The binder covered a patch of an alphaproteobacterial OmpA-like domain-containing protein where a helix lies beside the edge of a β-sheet. The 92-residue minibinder laid its first helix across this surface and paired its first strand with the edge strand. Every structure and outcome described here was computed by a predictive model, and none was measured.

Target sequence: MAAILKQVSSTIPDDVSWVLRVDGHTDNTPLSGNGPFSDNWQLSQARALAVVKHLIRKQGVEPSHLAANGFGQYQPIRSGREDADLAINRRIELFITPK

Starting binder sequence: SFKRTFRLLAKVIKVILELGSSVDLILRAGGGKLIIPLDIYYDENGKLAVPRNVEAYPAPSMSKKERKEFKREVKEFIKEKNKIIDDWLARQ

Here is the predicted structure of the unmutated complex.
């Protein structure tokens, strides 16, 4: 971990000690079972991973700056079942943190 | 300065639009937060649209000078984000 951060730091001054964490979240709507994902865990992870892969392939982001996580439906911001509650829980959170 | 962070955020927005994911995007950095709805929808004329609103929350620990710079950089970022959305919509 620290060695990777130092190597990236030596390539890009002052701001290379960071990781962009890409966290996928779903609402609590059950999946139909007919799609490519079996549950909200798989869906949330696949969304985060797709973002990371495209950042590398299409935007040239250095892979050592990226991490992808899926949280399923189990980290809601809102606990209600109104459309507005579901919409805010259906999200990607980005964290820029020291590595 | 938030210029590097917002440049990275712009890349994420391009990717989310390209993937066709209808999600809210929440950036959390240094105790600050931006909420950027990217729920792709069809407007009242049947045209593809993306929300333009952004909620920006400076970190509580920011000085007055830092908050002023944050607000200025958020304004510039919103212009860039809207151009990214406009360019994407034009290609659909």
């Amino acid at each position: 971990m620290a060695a990777i951060l130092k190597q990236v730091s030596s390539t890009i001054p002052d701001d290379v000690s960071w990781v962009l964490r890409v966290d996928g979240h779903t609402d609590n709507t059950p999946l139909s079972g007919n799609g490519p994902f079996s549950d909200n865990w798989q869906l949330s992870q696949a969304r985060a991973l797709a973002v990371v892969k495209h950042l590398i392939r299409k935007q040239g982001v250095e892979p050592s700056h990226l991490a992808a996580n899926g949280f399923g439906q189990y980290q809601p911001i809102r606990s209600g079942r109104e459309d507005a509650d579901l919409a805010i829980n259906r999200r990607i959170e980005l964290f820029i943190t020291p590595k | 300065s938030f210029k590097r962070t917002f440049r990275l955020l712009a890349k994420v927005i391009k990717v989310i639009l390209e993937l066709g994911s209808s999600v809210d995007l929440i950036l959390r950095a240094g105790g600050g937060k931006l909420i950027i709805p990217l729920d792709i929808y069809y407007d009242e004329n049947g045209k593809l649209a993306v929300p333009r609103n952004v909620e920006a929350y400076p970190a509580p620990s920011m000085s007055k000078k830092e908050r002023k710079e944050f607000k200025r950089e958020v304004k510039e970022f919103i212009k860039e984000k809207n151009k990214i959305i406009d360019d994407w919509l034009a290609r659909q």

Each design was compared with the template, the best binder up to that point. The first change was R28H, in the binder's strand, where Arg28 formed a salt bridge with target Glu93, a backbone hydrogen bond with Leu94 and a contact with Phe95. The design came out ahead in the prediction and became the template. His28 hydrogen-bonded to Glu93, lay against it and Phe95, and extended the backbone pairing to Ile96. A compact polar ring probably suited this mixed acidic and aromatic site.

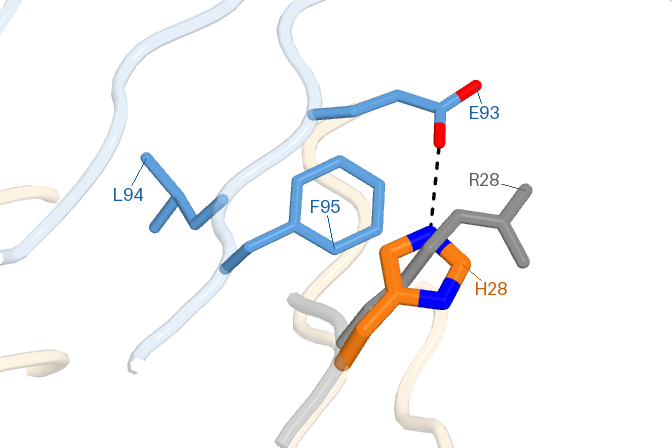
R28H beside target Glu93, Leu94 and Phe95, with the old side chain gray, the new one orange and target residues blue. In every panel, a dashed line is a polar contact in that particular model; the text goes by what most predictions agree on, which may be fewer bonds.

R4V replaced a helix arginine that, in this template, touched target Ile12 and formed a salt bridge with Asp14. Predicted binding was essentially unchanged, and the template stood. Val4 made no lasting contact, suggesting that the salt bridge contributed little.

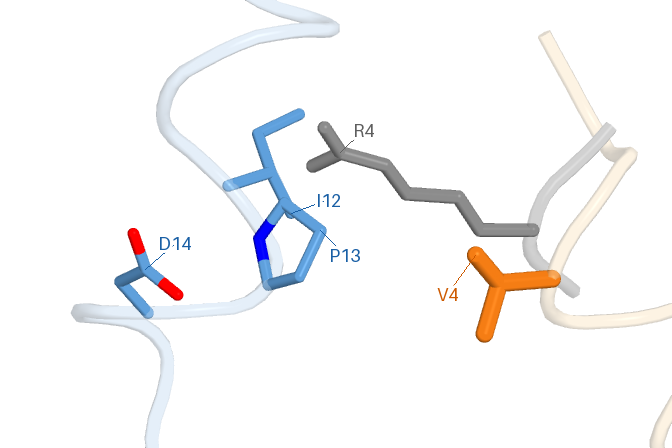
R4V with target Ile12, Pro13 and Asp14.

I26A shortened a strand residue whose backbone paired with target Ile92 and Leu94 and whose side chain rested on Glu93. The design was predicted to bind much more weakly. Ala26 kept the backbone bonds but lost the Glu93 contact, so the side chain evidently mattered, perhaps both covering the target and stiffening the strand.

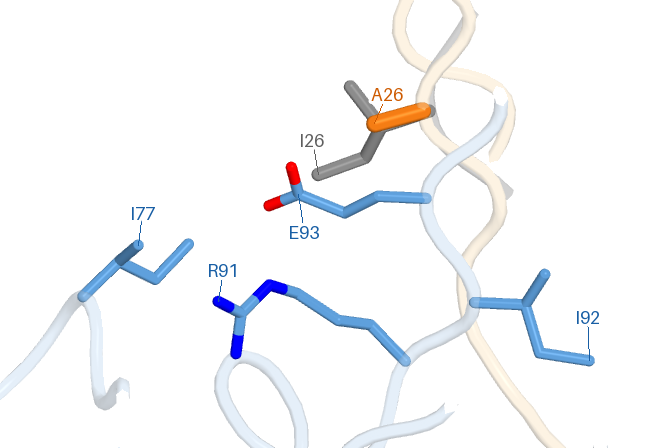
I26A with target Ile77, Arg91, Ile92 and Glu93.

V12I added a carbon to a helix residue seated against target Leu55 and Leu94. The calculation strongly disfavored it. Ile12 kept these neighbors and reached Val51, but binder Arg4 and Leu8 lost contacts with the target's loop. The larger side chain may have crowded an already filled space.

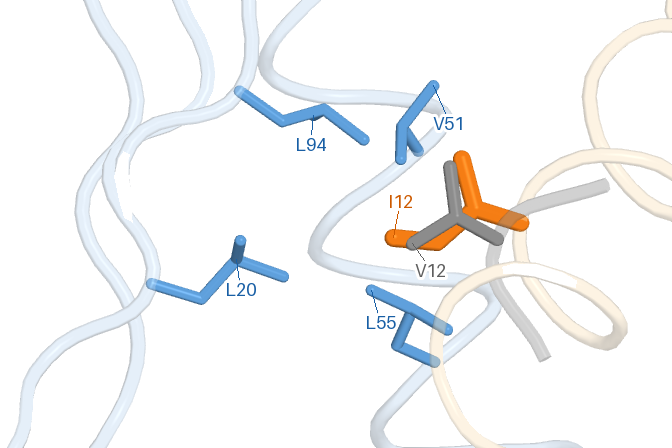
V12I with target Leu20, Val51, Leu55 and Leu94.

H28D put an acid in place of the histidine that engaged target Glu93 and Phe95. This design was far inferior by the score, and the model could not place it reliably. Repulsion between Asp28 and Glu93 was a plausible cause.

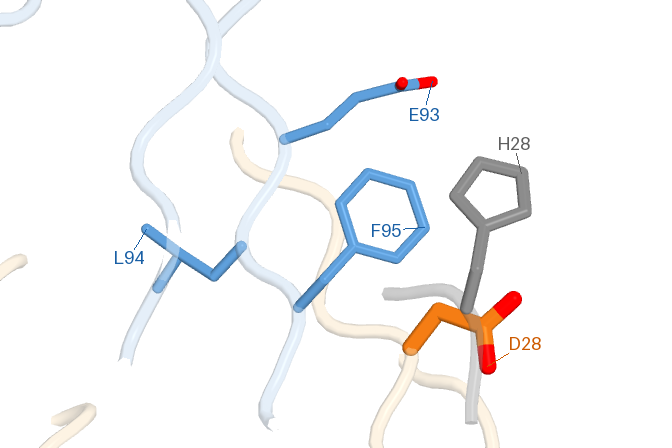
H28D with target Glu93, Leu94 and Phe95.

V15W introduced a large ring where binder Val15 nestled among Val51, His54 and Leu55 of the target helix. It came out far behind in the prediction. No dependable binding arrangement emerged, probably because tryptophan could not fit between the helices.

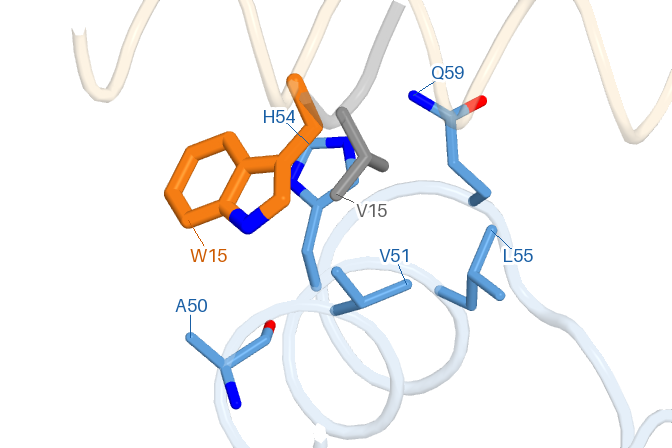
V15W with target Ala50, Val51, His54, Leu55 and Gln59.

V12S exchanged the valine against target Leu55 and Leu94 for a small polar residue. The change was computed to be highly unfavorable. Ser12 only grazed Leu55, and the binder shifted on the target. Taken with V12I, this suggested a hydrophobic site closely matched to valine.

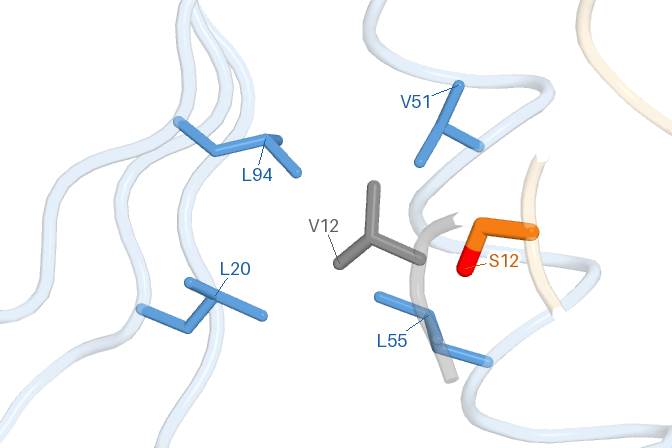
V12S with target Leu20, Val51, Leu55 and Leu94.

T5P altered a threonine near the start of the binder's helix that touched target Ile96. The design was predicted to bind more tightly and became the template, with His28 retained. Pro5 still touched Ile96, while binder Arg4 gained target Trp18 and Leu8 lost Ile12 and Leu20. These contacts offered no clear explanation, although proline is often tolerated near a helix's beginning and may have steadied it.

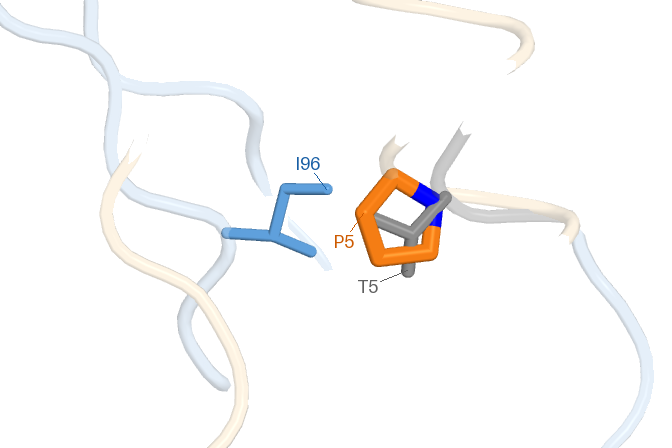
T5P with target Ile96.

I26T placed a polar, β-branched residue where the isoleucine paired with target Ile92 and Leu94 and lay against Glu93. It was far inferior by the score. Thr26 preserved all these contacts, so they did not account for the loss. Since alanine also fared poorly, the position seemed to need nonpolar bulk as well as a shape suited to a strand.

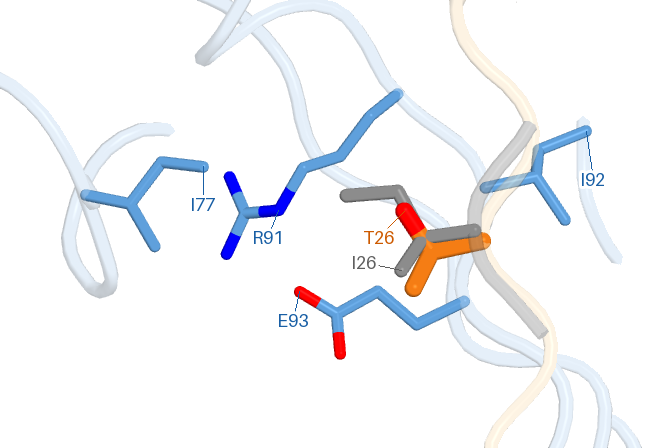
I26T with target Ile77, Arg91, Ile92 and Glu93.

D24T replaced a strand aspartate that met the target through backbone hydrogen bonds with Arg90 and Ile92. The calculation favored the change, and it joined His28 and Pro5 in the template. Thr24 kept the pairing and added a hydrogen bond to the backbone of target Ala87, while binder Ser22 gained one to Arg90. Threonine's preference for strands may also have helped.

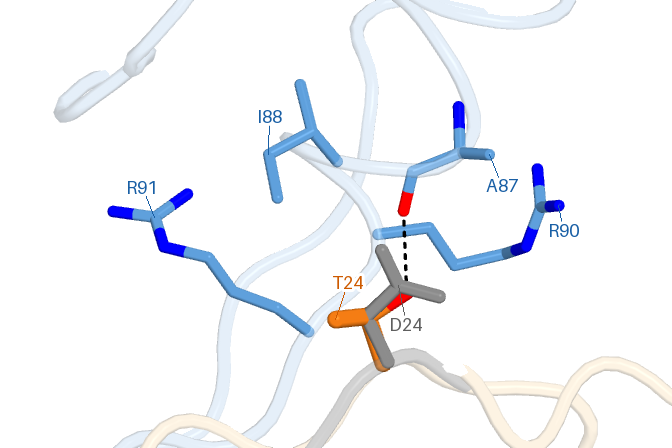
D24T with target Ala87, Ile88, Arg90 and Arg91.

L27F enlarged a strand leucine that only brushed target Leu94 in this template. The design came out level in the prediction and was not kept. Phe27 contacted Leu94 and Ile96, but binder Leu25 lost Leu94, so gains and losses may have canceled.

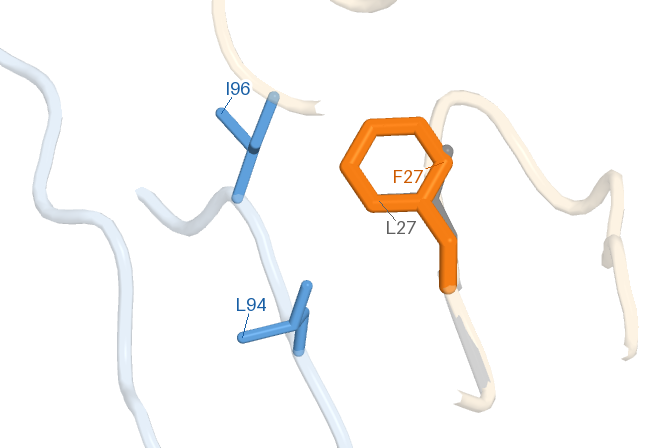
L27F with target Leu94 and Ile96.

R4A trimmed the arginine that now lay against target Trp18 and formed a salt bridge with Asp14. The change was computed to be neutral, and Arg4 stayed. Alanine, like valine earlier, had no persistent partner, again implying that these peripheral contacts were dispensable.

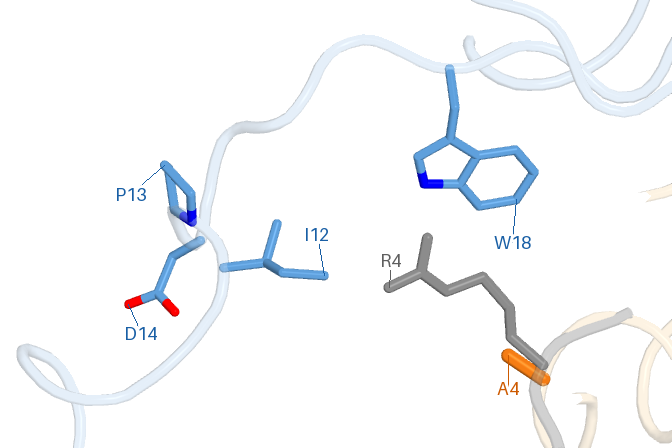
R4A with target Ile12, Pro13, Asp14 and Trp18.

R7K exchanged basic residues at a helix position with no regular target contact. The score did not separate the design from the template, which was retained. Lys7 also stayed clear of the target, consistent with a position outside the interface.

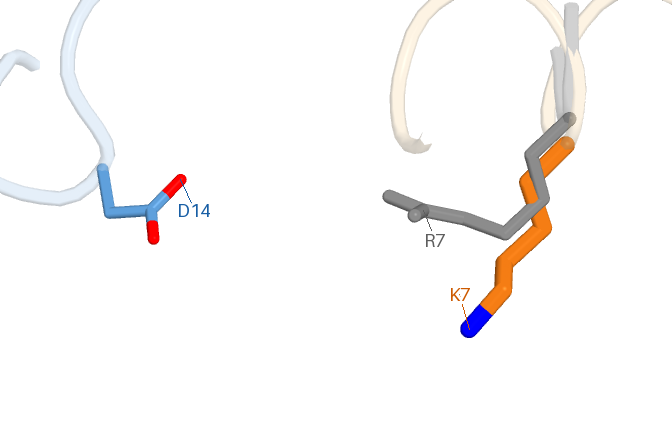
R7K with target Asp14.

K14H replaced a helix lysine that leaned on target Gln59. Binding was predicted to be about the same, and the change was not adopted. His14 made the same contact, which apparently did not require a lysine.

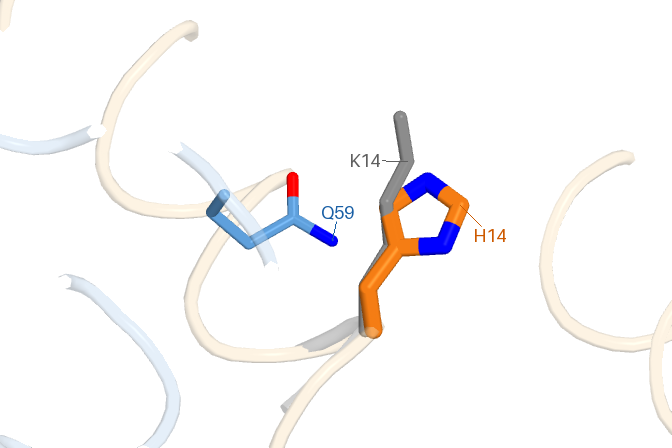
K14H with target Gln59.

L19F put an aromatic ring where binder Leu19 met target Ala50, Val51 and His54. The design was predicted to bind more weakly. Phe19 kept those neighbors, but binder Val23 lost Ile92 and Leu25 lost Leu94. Despite new contacts elsewhere, the ring may have loosened the packing along the strand.

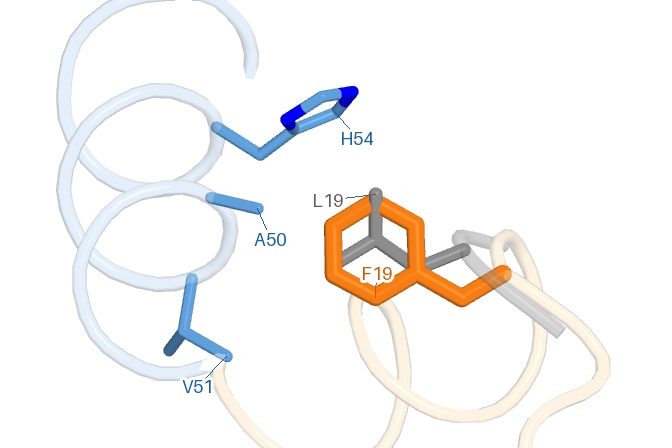
L19F with target Ala50, Val51 and His54.

I16A shortened a helix residue that reached across to target Ile92. It was disfavored by the calculation. Ala16 no longer held any target contact, and binder Leu25 lost Leu94, suggesting a gap in the hydrophobic layer between helix and strand.

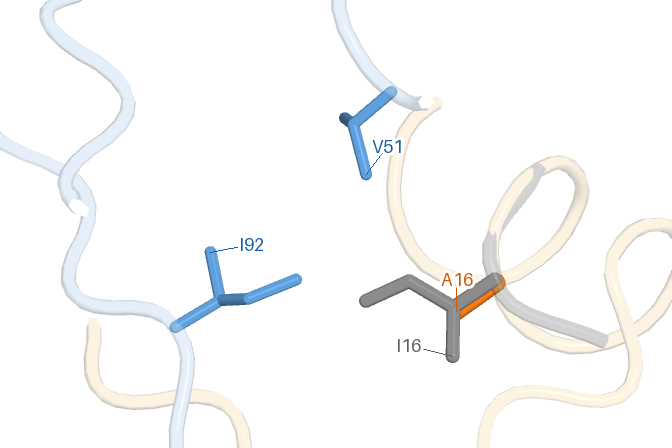
I16A with target Val51 and Ile92.

L9K introduced a charge at a helix leucine that made only glancing contact with target Leu94. The design fell far behind in the prediction. Lys9 just brushed Ile96, while binder Leu8 lost Ile96 and Glu18 lost its salt bridge with target Lys58. A charge beside the hydrophobic strand residues was probably costly, and Leu9 may also have supported the binder's own fold.

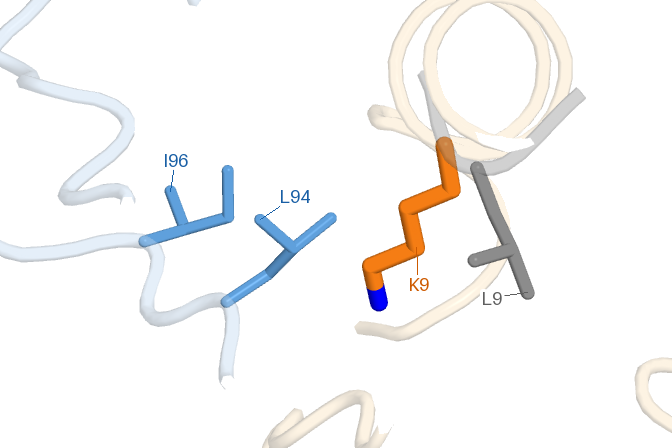
L9K with target Leu94 and Ile96.

K11S shortened a helix lysine that lay along target Gln59 and hydrogen-bonded to its backbone. The change was computed to be strongly unfavorable. Ser11 still touched and hydrogen-bonded to Gln59, though no longer to its backbone, and the binder moved, with Leu8 losing target Trp18 and Ile96 and Val15 losing Leu55. Lysine's reach may have helped hold the helix in position.

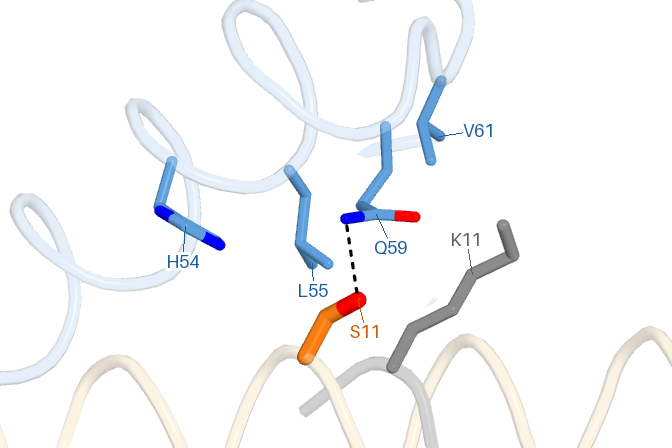
K11S with target His54, Leu55, Gln59 and Val61.

The best design overall therefore carried R28H, T5P and D24T. It was far superior to the starting binder by the score, and its interface was predicted with confidence.

Final binder sequence: SFKRPFRLLAKVIKVILELGSSVTLILHAGGGKLIIPLDIYYDENGKLAVPRNVEAYPAPSMSKKERKEFKREVKEFIKEKNKIIDDWLARQ

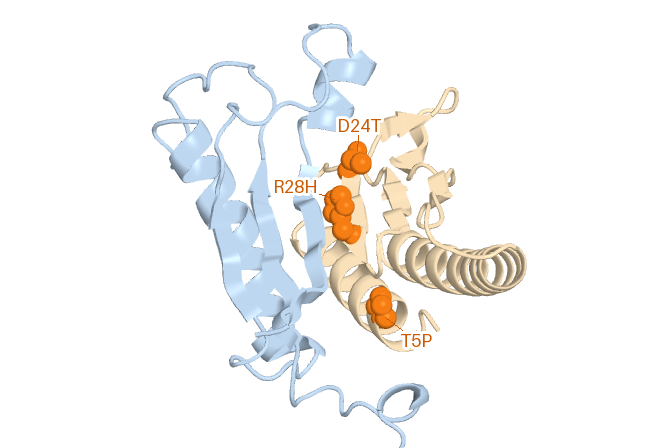
The final complex, with the target pale blue, the binder pale orange and the side chains that differ from the start shown as orange spheres.

For this target, the predictions favored a binder strand paired with Arg90, Ile92 and Leu94. Along that strand, they preferred threonine at position 24 to bond with target Ala87, nonpolar isoleucine at 26, and histidine at 28 beside target Glu93 and Phe95. In the binder's helix, they favored closely fitting aliphatic residues against target Val51, Leu55, Ile92 and Leu94, namely valine at 12 and 15, isoleucine at 16 and leucine at 19, with leucine at 9 alongside. Proline at 5 and a lysine at 11 reaching the backbone of target Gln59 completed the preferred set, while positions 4, 7, 14 and 27 tolerated the changes tried. By the calculation, the changes to avoid were extra bulk at 12, 15 or 19, smaller side chains at 11, 12, 16 or 26, a charge at 9, and an acid facing target Glu93.